# Reading a nanobody interface, one substitution at a time

The target is the 3-keto-disaccharide hydrolase domain-containing protein from Bacteria.

Target sequence: MLRCLNDVINVRYALSGVVLCFAAFANAQETKPSESAESAPAVRPFIDDSAPGWRSLVEADFTKVNSADDTWTWVDGVLHCTGKPVSVMRTKEPMKNFELVVEWMHEKPAGNSGVFVWTTPESIEKLTEAGKPGLPAGVEVQILDHGFTEMMKARGQKTDWFGTNGDVFAVRVKMTPFPPLSPNGSRSFPRKHLANGHGQWNQYYIRAINGEVRLWVNGEEVSGGTAIEPSEGYLCLESEGSPIQFRKLRIRQLP

Starting binder, a nanobody numbered sequentially along its chain: QVQLVETGGGLVQAGGSLRLSCATSGFINIAIYVGWYRQAPGKERELVASINKFGIINYADSVKGRFTISRDNAKNTISLEMNSLKPDDTAVYYCNIDNWDGDDDENWGQGTQVTVSS

Predicted starting complex, target first:
């Protein structure tokens, strides 16, 4: 059929470096595999988060730091964040070694949020004392929609200092980031850009073990860092300007 | 609801200097970018200089080496030192604060006029 011929033709001269070749299967819209290959129900997570030791993180596990009453809302297992004010929701207990699975979805283009690992209690105390918008010290696993890059380019801003969803970097703590690095060497950029755009769910799998943080995005490892000090502290979710949803927060703490 | 007040503009001869200042009710320490923009008659507003959240500075090619942006988080102010001014620098200058909200910030101050005579 015409689609088959088009796919064959595109494949046959794709090696010529013609950009259209791989744009032709930006999948989606036209190339519906036969009805049998529709977007099937979600494929099981790459990590078996039902094994012994895994548990859900629920509302009772968290407390707000400088948030408004409506910044964080739990509805049917989904955590909604307005993004305002700039603040965090932290676990009540600090953690050392753990694995975390979390799904997240930006509600708007160019959205921003993040997961802080090993957030220092001292920085939380300082934020609480100050009582105003701010973020704590820890390792940030960034959640930043790739549409932000185009928005900032349109404003004339440089965009080479961030890699969007999947950056891992230290905020006022020690870490040696995994390559590829941002130009100033401070961030671990994701090796591949695997996150879906706004309005779509993504999965992070984070391993925080013995001073090393590793990040998988939608089933593939892309970034991280080592030599992290301190390697203990709160786990936080970030409110930073844009609405985002979180779901299926599951954790396994390790010795 | 963020208020932005630019000051320091004026008339200056080519080769001269001016220092612009911006006072804001917004918290510049958490802004993704803080910056100066300018708009000449009949042209679109353009970025002149910015500082990001982590202290990385960006200048438009047309002003590199002549302009210096700085910020004072304690005073919540942003400054632009402009040296070796050229007639092409004539514009209304605006400061702005960009936040991580996914929308363009429609909140601009009145700006301050800079006029460079030949």
């Amino acid at each position: 059929m015409l689609r088959c011929l088009n796919d064959v033709i595109n494949v046959r001269y794709a090696l010529s470096g013609v950009v259209l070749c791989f744009a032709a299967f930006a999948n989606a819209q036209e190339t519906k595999p036969s009805e049998s290959a529709e977007s099937a129900p979600a494929v099981r997570p790459f990590i078996d988060d039902s094994a012994p030791g895994w548990r859900s993180l629920v509302e009772a596990d968290f407390t707000k730091v400088n948030s408004a009453d409506d910044t964080w809302t739990w509805v049917d297992g989904v955590l909604h964040c307005t993004g305002k004010p700039v603040s965090v929701m932290r676990t009540k207990e600090p953690m050392k070694n753990f694995e975390l699975v979390v799904e997240w979805m930006h509600e708007k283009p160019a959205g921003n949020s993040g997961v802080f690992v090993w957030t220092t209690p001292e920085s939380i105390e300082k934020l609480t004392e100050a009582g105003k918008p701010g973020l704590p010290a820890g390792v940030e696993v960034q959640i930043l929609d790739h549409g932000f890059t185009e928005m900032m380019k349109a404003r004339g801003q440089k965009t080479d200092w961030f890699g969007t969803n999947g950056d891992v970097f230290a905020v006022r703590v020690k870490m040696t980031p995994f390559p590829p690095l941002s130009p100033n060497g401070s961030r671990s950029f994701p090796r591949k850009h695997l996150a879906n755009g706004h309005g779509q769910w993504n999965q992070y799998y984070i391993r925080a073990i013995n001073g090393e943080v590793r990040l998988w995005v939608n089933g593939e490892e892309v970034s991280g860092g080592t030599a992290i000090e301190p390697s203990e502290g709160y786990l936080c979710l970030e409110s930073e300007g844009s609405p985002i949803q979180f779901r299926k927060l599951r954790i396994r703490q390790l010795p | 609801q963020v208020q932005l007040v630019e000051t320091g503009g004026g008339l200056v001869q080519a080769g001269g200097s001016l220092r612009l200042s911006c006072a804001t009710s917004g918290f510049i320490n958490i802004a993704i970018y803080v910056g100066w923009y300018r708009q000449a008659p009949g042209k679109e507003r353009e970025l002149v200089a910015s500082i990001n959240k982590f202290g990385i500075i960006n200048y438009a090619d047309s002003v590199k080496g002549r302009f210096t942006i700085s910020r004072d988080n304690a005073k919540n102010t942003i400054s632009l030192e402009m040296n070796s001014l050229k007639p092409d620098d004539t514009a209304v200058y605006y400061c702005n604060i960009d936040n991580w909200d996914g929308d363009d910030d429609e909140n601009w101050g009145q700006g301050t006029q800079v006029t460079v005579s030949s």

Every structure and every binding outcome below comes from computer modelling, not from measurement, so whether any of these designs really binds is unknown.

## Across the three loops

Problem: Tyr33 sits in CDR1, the first of the nanobody's three binding loops. How does p.Tyr33Trp change affinity for the target?

Solution: It probably lowers it, and by a large margin, so the starting design remains the parent. In that design, the binder's Tyr33 lies against the target's Met152, Gln157 and Trp161. Its side chain also hydrogen-bonds to Trp161 and to the backbone of Lys158. With tryptophan, the model finds no placement it trusts, so the new contacts cannot be described. Tryptophan keeps an aromatic ring but lacks tyrosine's hydroxyl group, and that loss may be what matters.

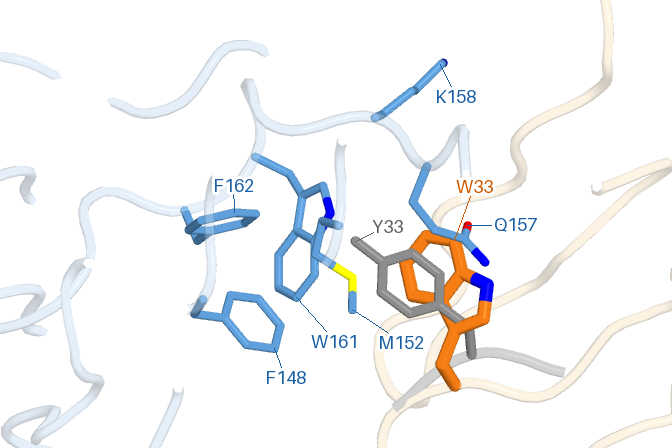
Close-up of p.Tyr33Trp, with the old side chain in gray, the new one in orange and target residues in blue, including Met152, Gln157, Lys158 and Trp161. Here and below, any dashes link polar atoms that lie close in one sampled model; the text follows the consensus of the predictions, so the two can differ.

Problem: Asn52 belongs to CDR2, the second binding loop. After p.Asn52Tyr, does the binder bind the target more or less avidly?

Solution: More avidly, the model predicts, and this variant becomes the parent. Asn52 touches only the target's Trp161. Tyr52 keeps that contact and adds Met152, Gln157 and Lys158, with side-chain hydrogen bonds to Gln157 and to the backbone of Lys158. The binder also shifts: its Tyr33 gives up Trp161 and the Lys158 backbone and turns to Arg155, while its Tyr37, in the framework, gains a hydrogen bond to the Arg155 backbone. A plausible reason for the gain is that tyrosine offers both a broad ring and a polar group, where asparagine is small.

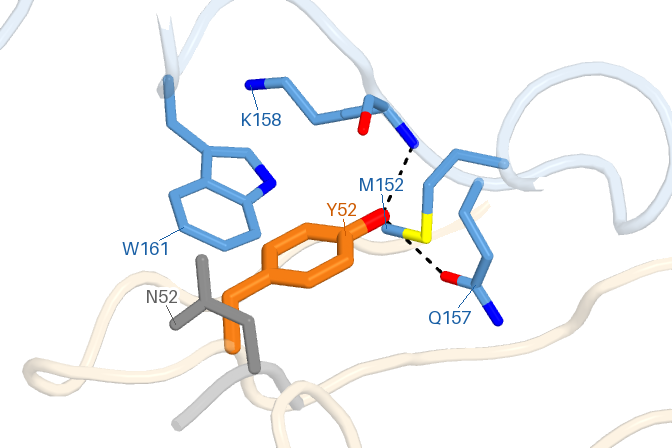
Close-up of p.Asn52Tyr beside the target's Met152, Gln157, Lys158 and Trp161.

Problem: Trp100 lies in CDR3, the third binding loop. How does p.Trp100Tyr alter the way the binder recognises the target?

Solution: Recognition is predicted to improve, and this variant takes over as the parent. In the previous parent, the binder's Trp100 rests on the target's Glu240 and Gly241. Tyr100 leaves both and settles against Val86 instead. One set of contacts is traded for another, which does not by itself explain the gain. Perhaps the smaller aromatic side chain is simply easier to accommodate here.

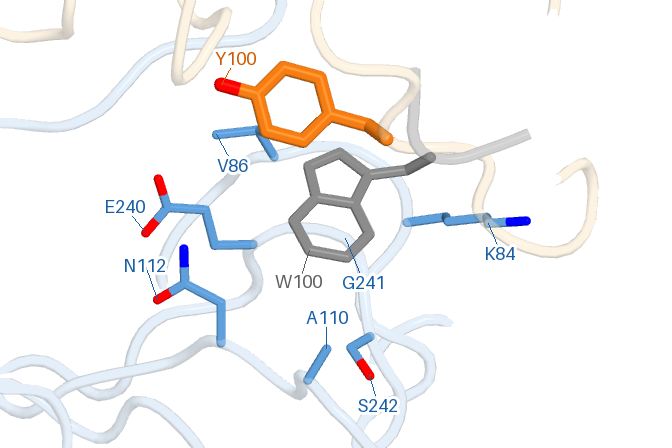
Close-up of p.Trp100Tyr, with target residues including Val86, Glu240 and Gly241.

## Along CDR1

Problem: Position 33 comes up again, now in the improved parent. I would like to ask, if you don't mind, whether p.Tyr33Arg is bad news for the binding of the binder.

Solution: Yes, it looks like very bad news: predicted binding falls far below the parent's, and the parent stays. Here the binder's Tyr33 nestles against the target's Met152, Arg155 and Gln157. Once arginine replaces it, the model can no longer settle on a believable arrangement. Arginine has no aromatic ring, and it would bring a positive charge towards Arg155, which is also positive, so a poor match is a reasonable inference.

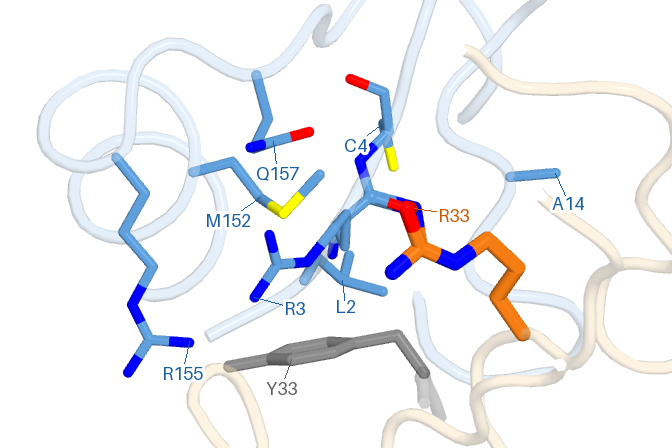
Close-up of p.Tyr33Arg, with target residues including Met152, Arg155 and Gln157.

Problem: Phe27 is found near the start of CDR1. True or false: with p.Phe27Lys, the binder no longer binds the target as well as the parent.

Solution: True; it is predicted to bind much less well, and the parent is kept. Phe27 of the binder sits on the target's Pro133. Lys27 holds no lasting contact with the target, and the binder moves. Elsewhere, its Ile32 lets go of Trp161, and the backbone of its Asp101 loses a hydrogen bond to Lys84. Lysine is charged and flexible, so it is probably a weak substitute for a greasy ring against proline.

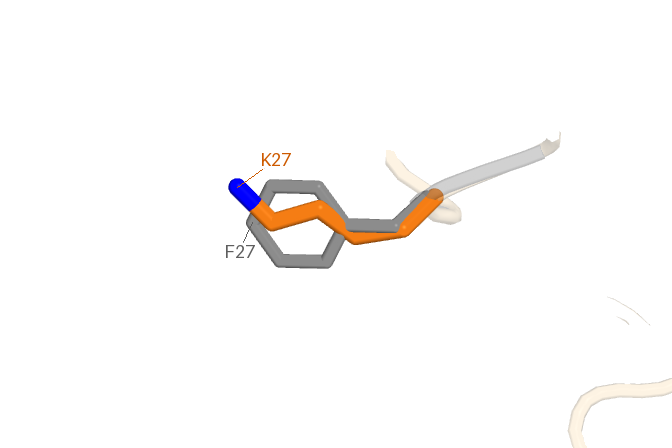
Close-up of p.Phe27Lys, with the old binder laid onto the new pose and no target residue near enough to be drawn.

## CDR2 and CDR3

Problem: Phe54 is a CDR2 residue. How does p.Phe54Met change affinity for the target?

Solution: It probably lowers it sharply, and the parent is unchanged. The binder's Phe54 packs against two hydrophobic target residues, Phe169 and Val171. Methionine is hydrophobic too, yet the modelled complex becomes too uncertain to read. Greasiness alone therefore seems not to be enough; the flat aromatic ring may be what suits this patch.

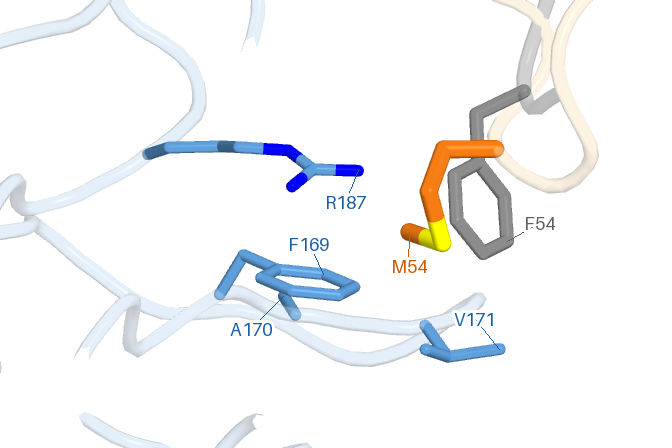
Close-up of p.Phe54Met, with target residues including Phe169, Val171 and Arg187.

Problem: Asp101 is in CDR3, next to the tyrosine now at position 100. After p.Asp101Tyr, does the binder bind the target more or less avidly?

Solution: Far less avidly, according to the prediction, so the parent carries on. Asp101 of the binder lies against the target's Lys84, and its backbone hydrogen-bonds to that lysine. The tyrosine version yields no dependable pose. A likely factor is charge: aspartate is negative and suits a positive lysine, while tyrosine is neutral and much larger.

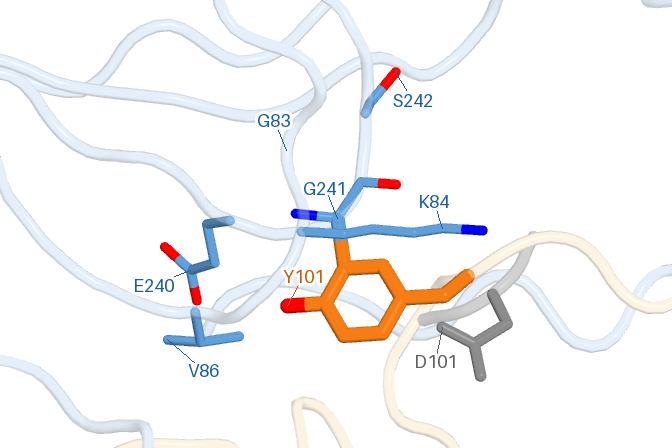
Close-up of p.Asp101Tyr, with target residues including Lys84, Val86 and Glu240.

Problem: Asn58 sits towards the end of CDR2. How does p.Asn58Gly alter the way the binder recognises the target?

Solution: Recognition is predicted to worsen greatly, and the parent holds its place. The binder's Asn58 rests on the target's Lys158, whereas Gly58 makes only slight contact with it. The binder also shifts, and the hydrogen bond from the backbone of its Asp101 to Lys84 disappears. Glycine has no side chain to fill the space, which probably accounts for the weakened contact at Lys158.

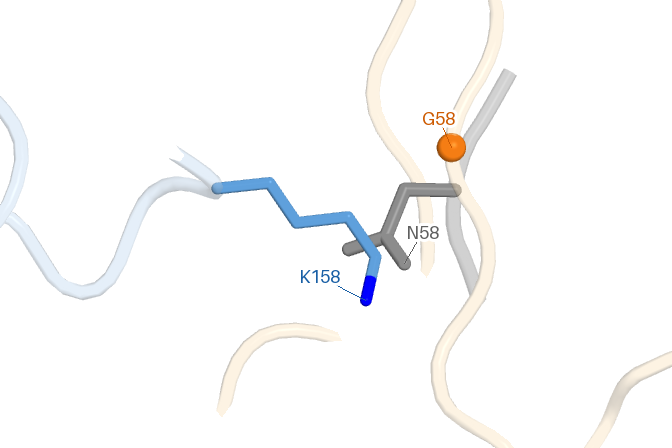
Close-up of p.Asn58Gly beside the target's Lys158.

Problem: Position 52 now holds the tyrosine introduced earlier. I would like to ask, if you don't mind, whether p.Tyr52Ile is bad news for the binding of the binder.

Solution: Yes, seriously bad news by the model's reckoning, and the parent remains. The binder's Tyr52 spreads over the target's Met152, Gln157, Lys158 and Trp161, and hydrogen-bonds to Gln157 and the Lys158 backbone. Ile52 retains only Trp161. Isoleucine has no polar group in its side chain, so neither hydrogen bond can be replaced, a loss that fits the predicted drop.

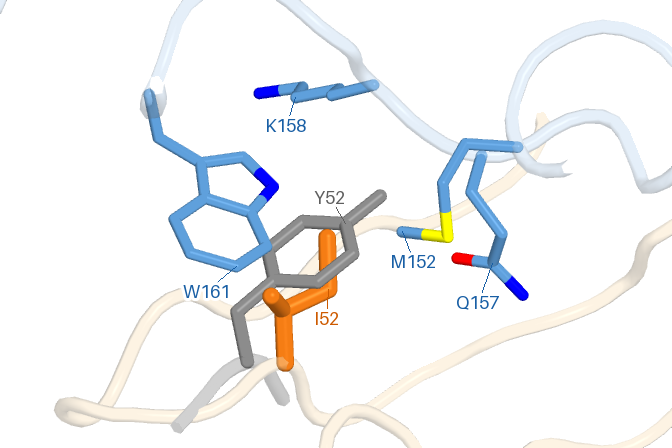
Close-up of p.Tyr52Ile beside the target's Met152, Gln157, Lys158 and Trp161.

## Around the loops again

Problem: Tyr33 in CDR1 returns, this time facing a negatively charged replacement. True or false: with p.Tyr33Glu, the binder no longer binds the target as well as the parent.

Solution: True; predicted binding is far weaker, and the parent stands. The contacts at stake are those of the binder's Tyr33 with the target's Met152, Arg155 and Gln157. A glutamate might be expected to attract the positive Arg155, yet the model cannot place this variant convincingly. Charge alone evidently does not rescue the site, which suggests that tyrosine's pairing of ring and hydroxyl is what counts.

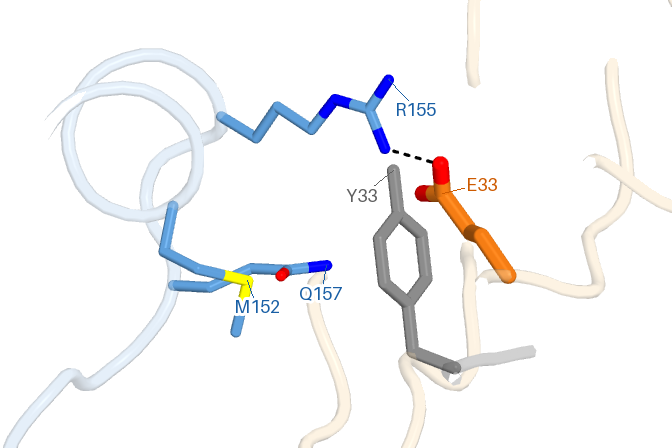
Close-up of p.Tyr33Glu beside the target's Met152, Arg155 and Gln157.

Problem: Asp101 in CDR3 is also revisited. How does p.Asp101Pro change affinity for the target?

Solution: It probably lowers it by a wide margin, leaving the parent in place. As before, the binder's Asp101 lies on the target's Lys84 and hydrogen-bonds to it through its backbone. The model has no trustworthy position for the proline variant. Proline, like tyrosine, removes the negative charge beside Lys84, so the same inference covers both substitutions.

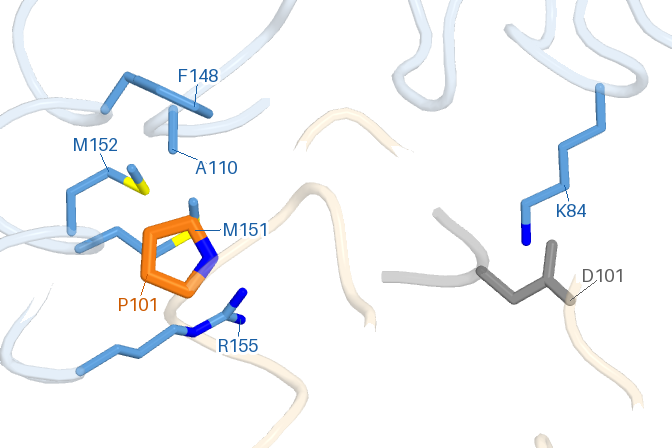
Close-up of p.Asp101Pro, laid onto the earlier design's pose, with target residues including Lys84, Met151 and Arg155.

Problem: Ile30 is a CDR1 residue. After p.Ile30Pro, does the binder bind the target more or less avidly?

Solution: Much less avidly, it is predicted, and the parent goes forward unchanged. Ile30 of the binder packs on the target's Val86 and Pro133. With proline there, the predicted complex loses its reliability. Proline is also nonpolar, so polarity is not the obvious culprit; its rigid ring may prevent the loop from adopting the shape it needs.

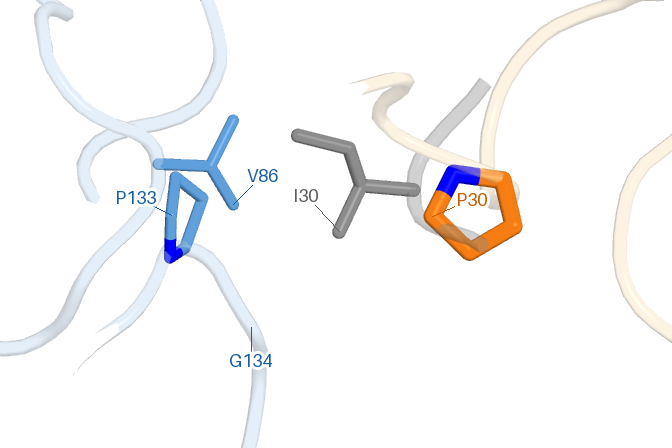
Close-up of p.Ile30Pro, laid onto the earlier design's pose, with the target's Val86, Pro133 and Gly134.

Problem: Lys53 is in CDR2. How does p.Lys53Asn alter the way the binder recognises the target?

Solution: Recognition is predicted to become far worse, and the parent is retained. The binder's Lys53 forms a salt bridge with the target's Glu240. Asparagine carries no charge and cannot form one, which is the likeliest reason for the decline. The model gives no firm pose that would show what takes its place.

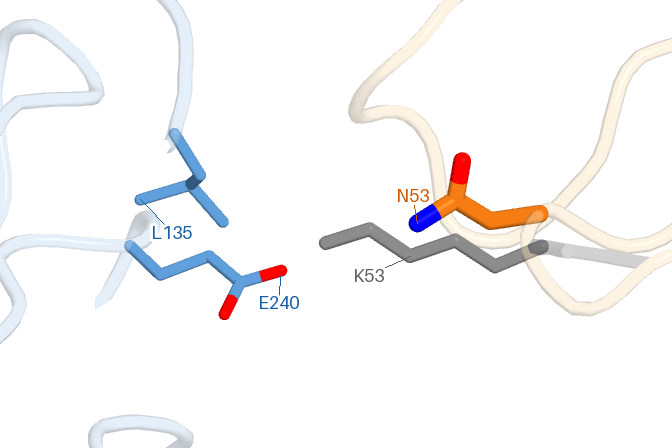
Close-up of p.Lys53Asn beside the target's Leu135 and Glu240.

Problem: Tyr52 in CDR2 meets another small hydrophobic replacement. I would like to ask, if you don't mind, whether p.Tyr52Val is bad news for the binding of the binder.

Solution: Yes, very bad news, if the prediction is right, and the parent keeps its tyrosine. At stake are the same contacts with the target's Met152, Gln157, Lys158 and Trp161, along with the two side-chain hydrogen bonds. This time the model cannot even commit to a pose. Valine, like isoleucine, lacks both an aromatic ring and a polar group, so the same explanation fits.

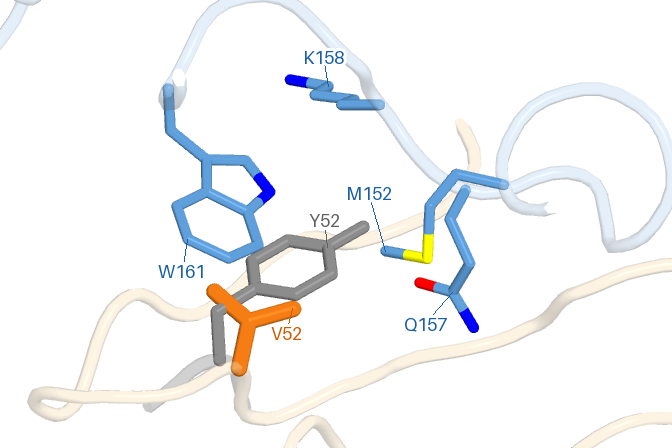
Close-up of p.Tyr52Val beside the target's Met152, Gln157, Lys158 and Trp161.

Problem: Asp98 sits early in CDR3. True or false: with p.Asp98Leu, the binder no longer binds the target as well as the parent.

Solution: False; it is predicted to bind better now, and this variant becomes the new parent. The binder's Asp98 forms a salt bridge with the target's Arg155. Leu98 gives that up and packs on Met151 instead. The binder shifts, and the backbone of its Asp101 loses its hydrogen bond to Lys84. Two contacts are lost, so the contact record does not fully explain the gain, but a hydrophobic leucine plausibly suits a neighbour like Met151.

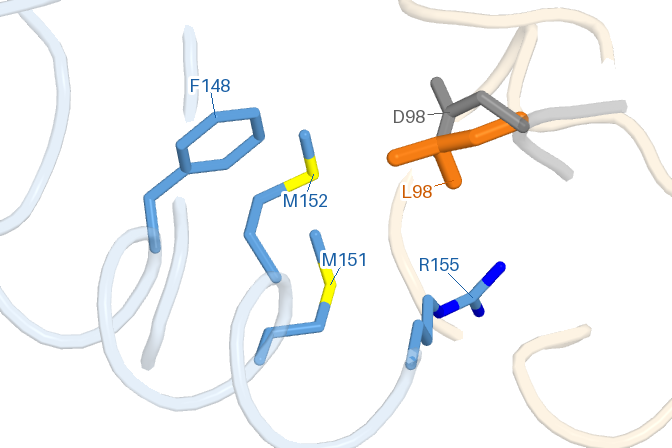
Close-up of p.Asp98Leu beside the target's Phe148, Met151, Met152 and Arg155.

## The whole interface

The best design overall carries p.Asn52Tyr + p.Trp100Tyr + p.Asp98Leu and is predicted to bind far better than the starting one.

Final sequence: QVQLVETGGGLVQAGGSLRLSCATSGFINIAIYVGWYRQAPGKERELVASIYKFGIINYADSVKGRFTISRDNAKNTISLEMNSLKPDDTAVYYCNILNYDGDDDENWGQGTQVTVSS

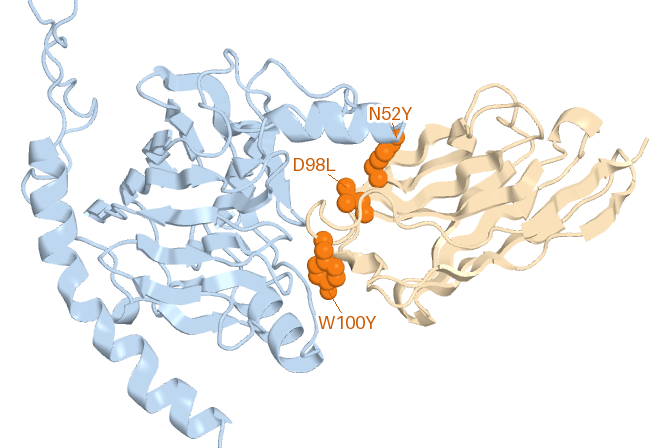
The whole final complex, with the target in pale blue, the binder in pale orange and the side chains that differ from the start as orange spheres.

## What this target wants from a binder

The predictions favor tyrosine at binder positions 33 and 52, side by side over the target's Met152 and Gln157. Each seems to need a ring and a polar group together: tryptophan, arginine and glutamate all fail at 33, while asparagine, isoleucine and valine all fall short at 52.

Around this centre, the model favors hydrophobic side chains. Phe27 and Ile30 meet Pro133, where a lysine at 27 or a proline at 30 is best avoided. Phe54 covers Phe169 and Val171, and methionine does not replace it. In CDR3, leucine at 98 is preferred to aspartate, near Met151, and tyrosine at 100 to tryptophan, near Val86, though the reasons for both gains remain uncertain.

Charge matters at the edges. Lys53 should stay positive opposite Glu240, and Asp101 should stay negative: in the final model it forms a salt bridge with Lys84, and neither tyrosine nor proline is tolerated. Asn58 needs at least some side chain over Lys158, since glycine leaves that spot nearly empty. At 27, 30, 53, 54, 58, 98 and 100 only one replacement was tried, so those preferences are narrower than the ones at 33, 52 and 101.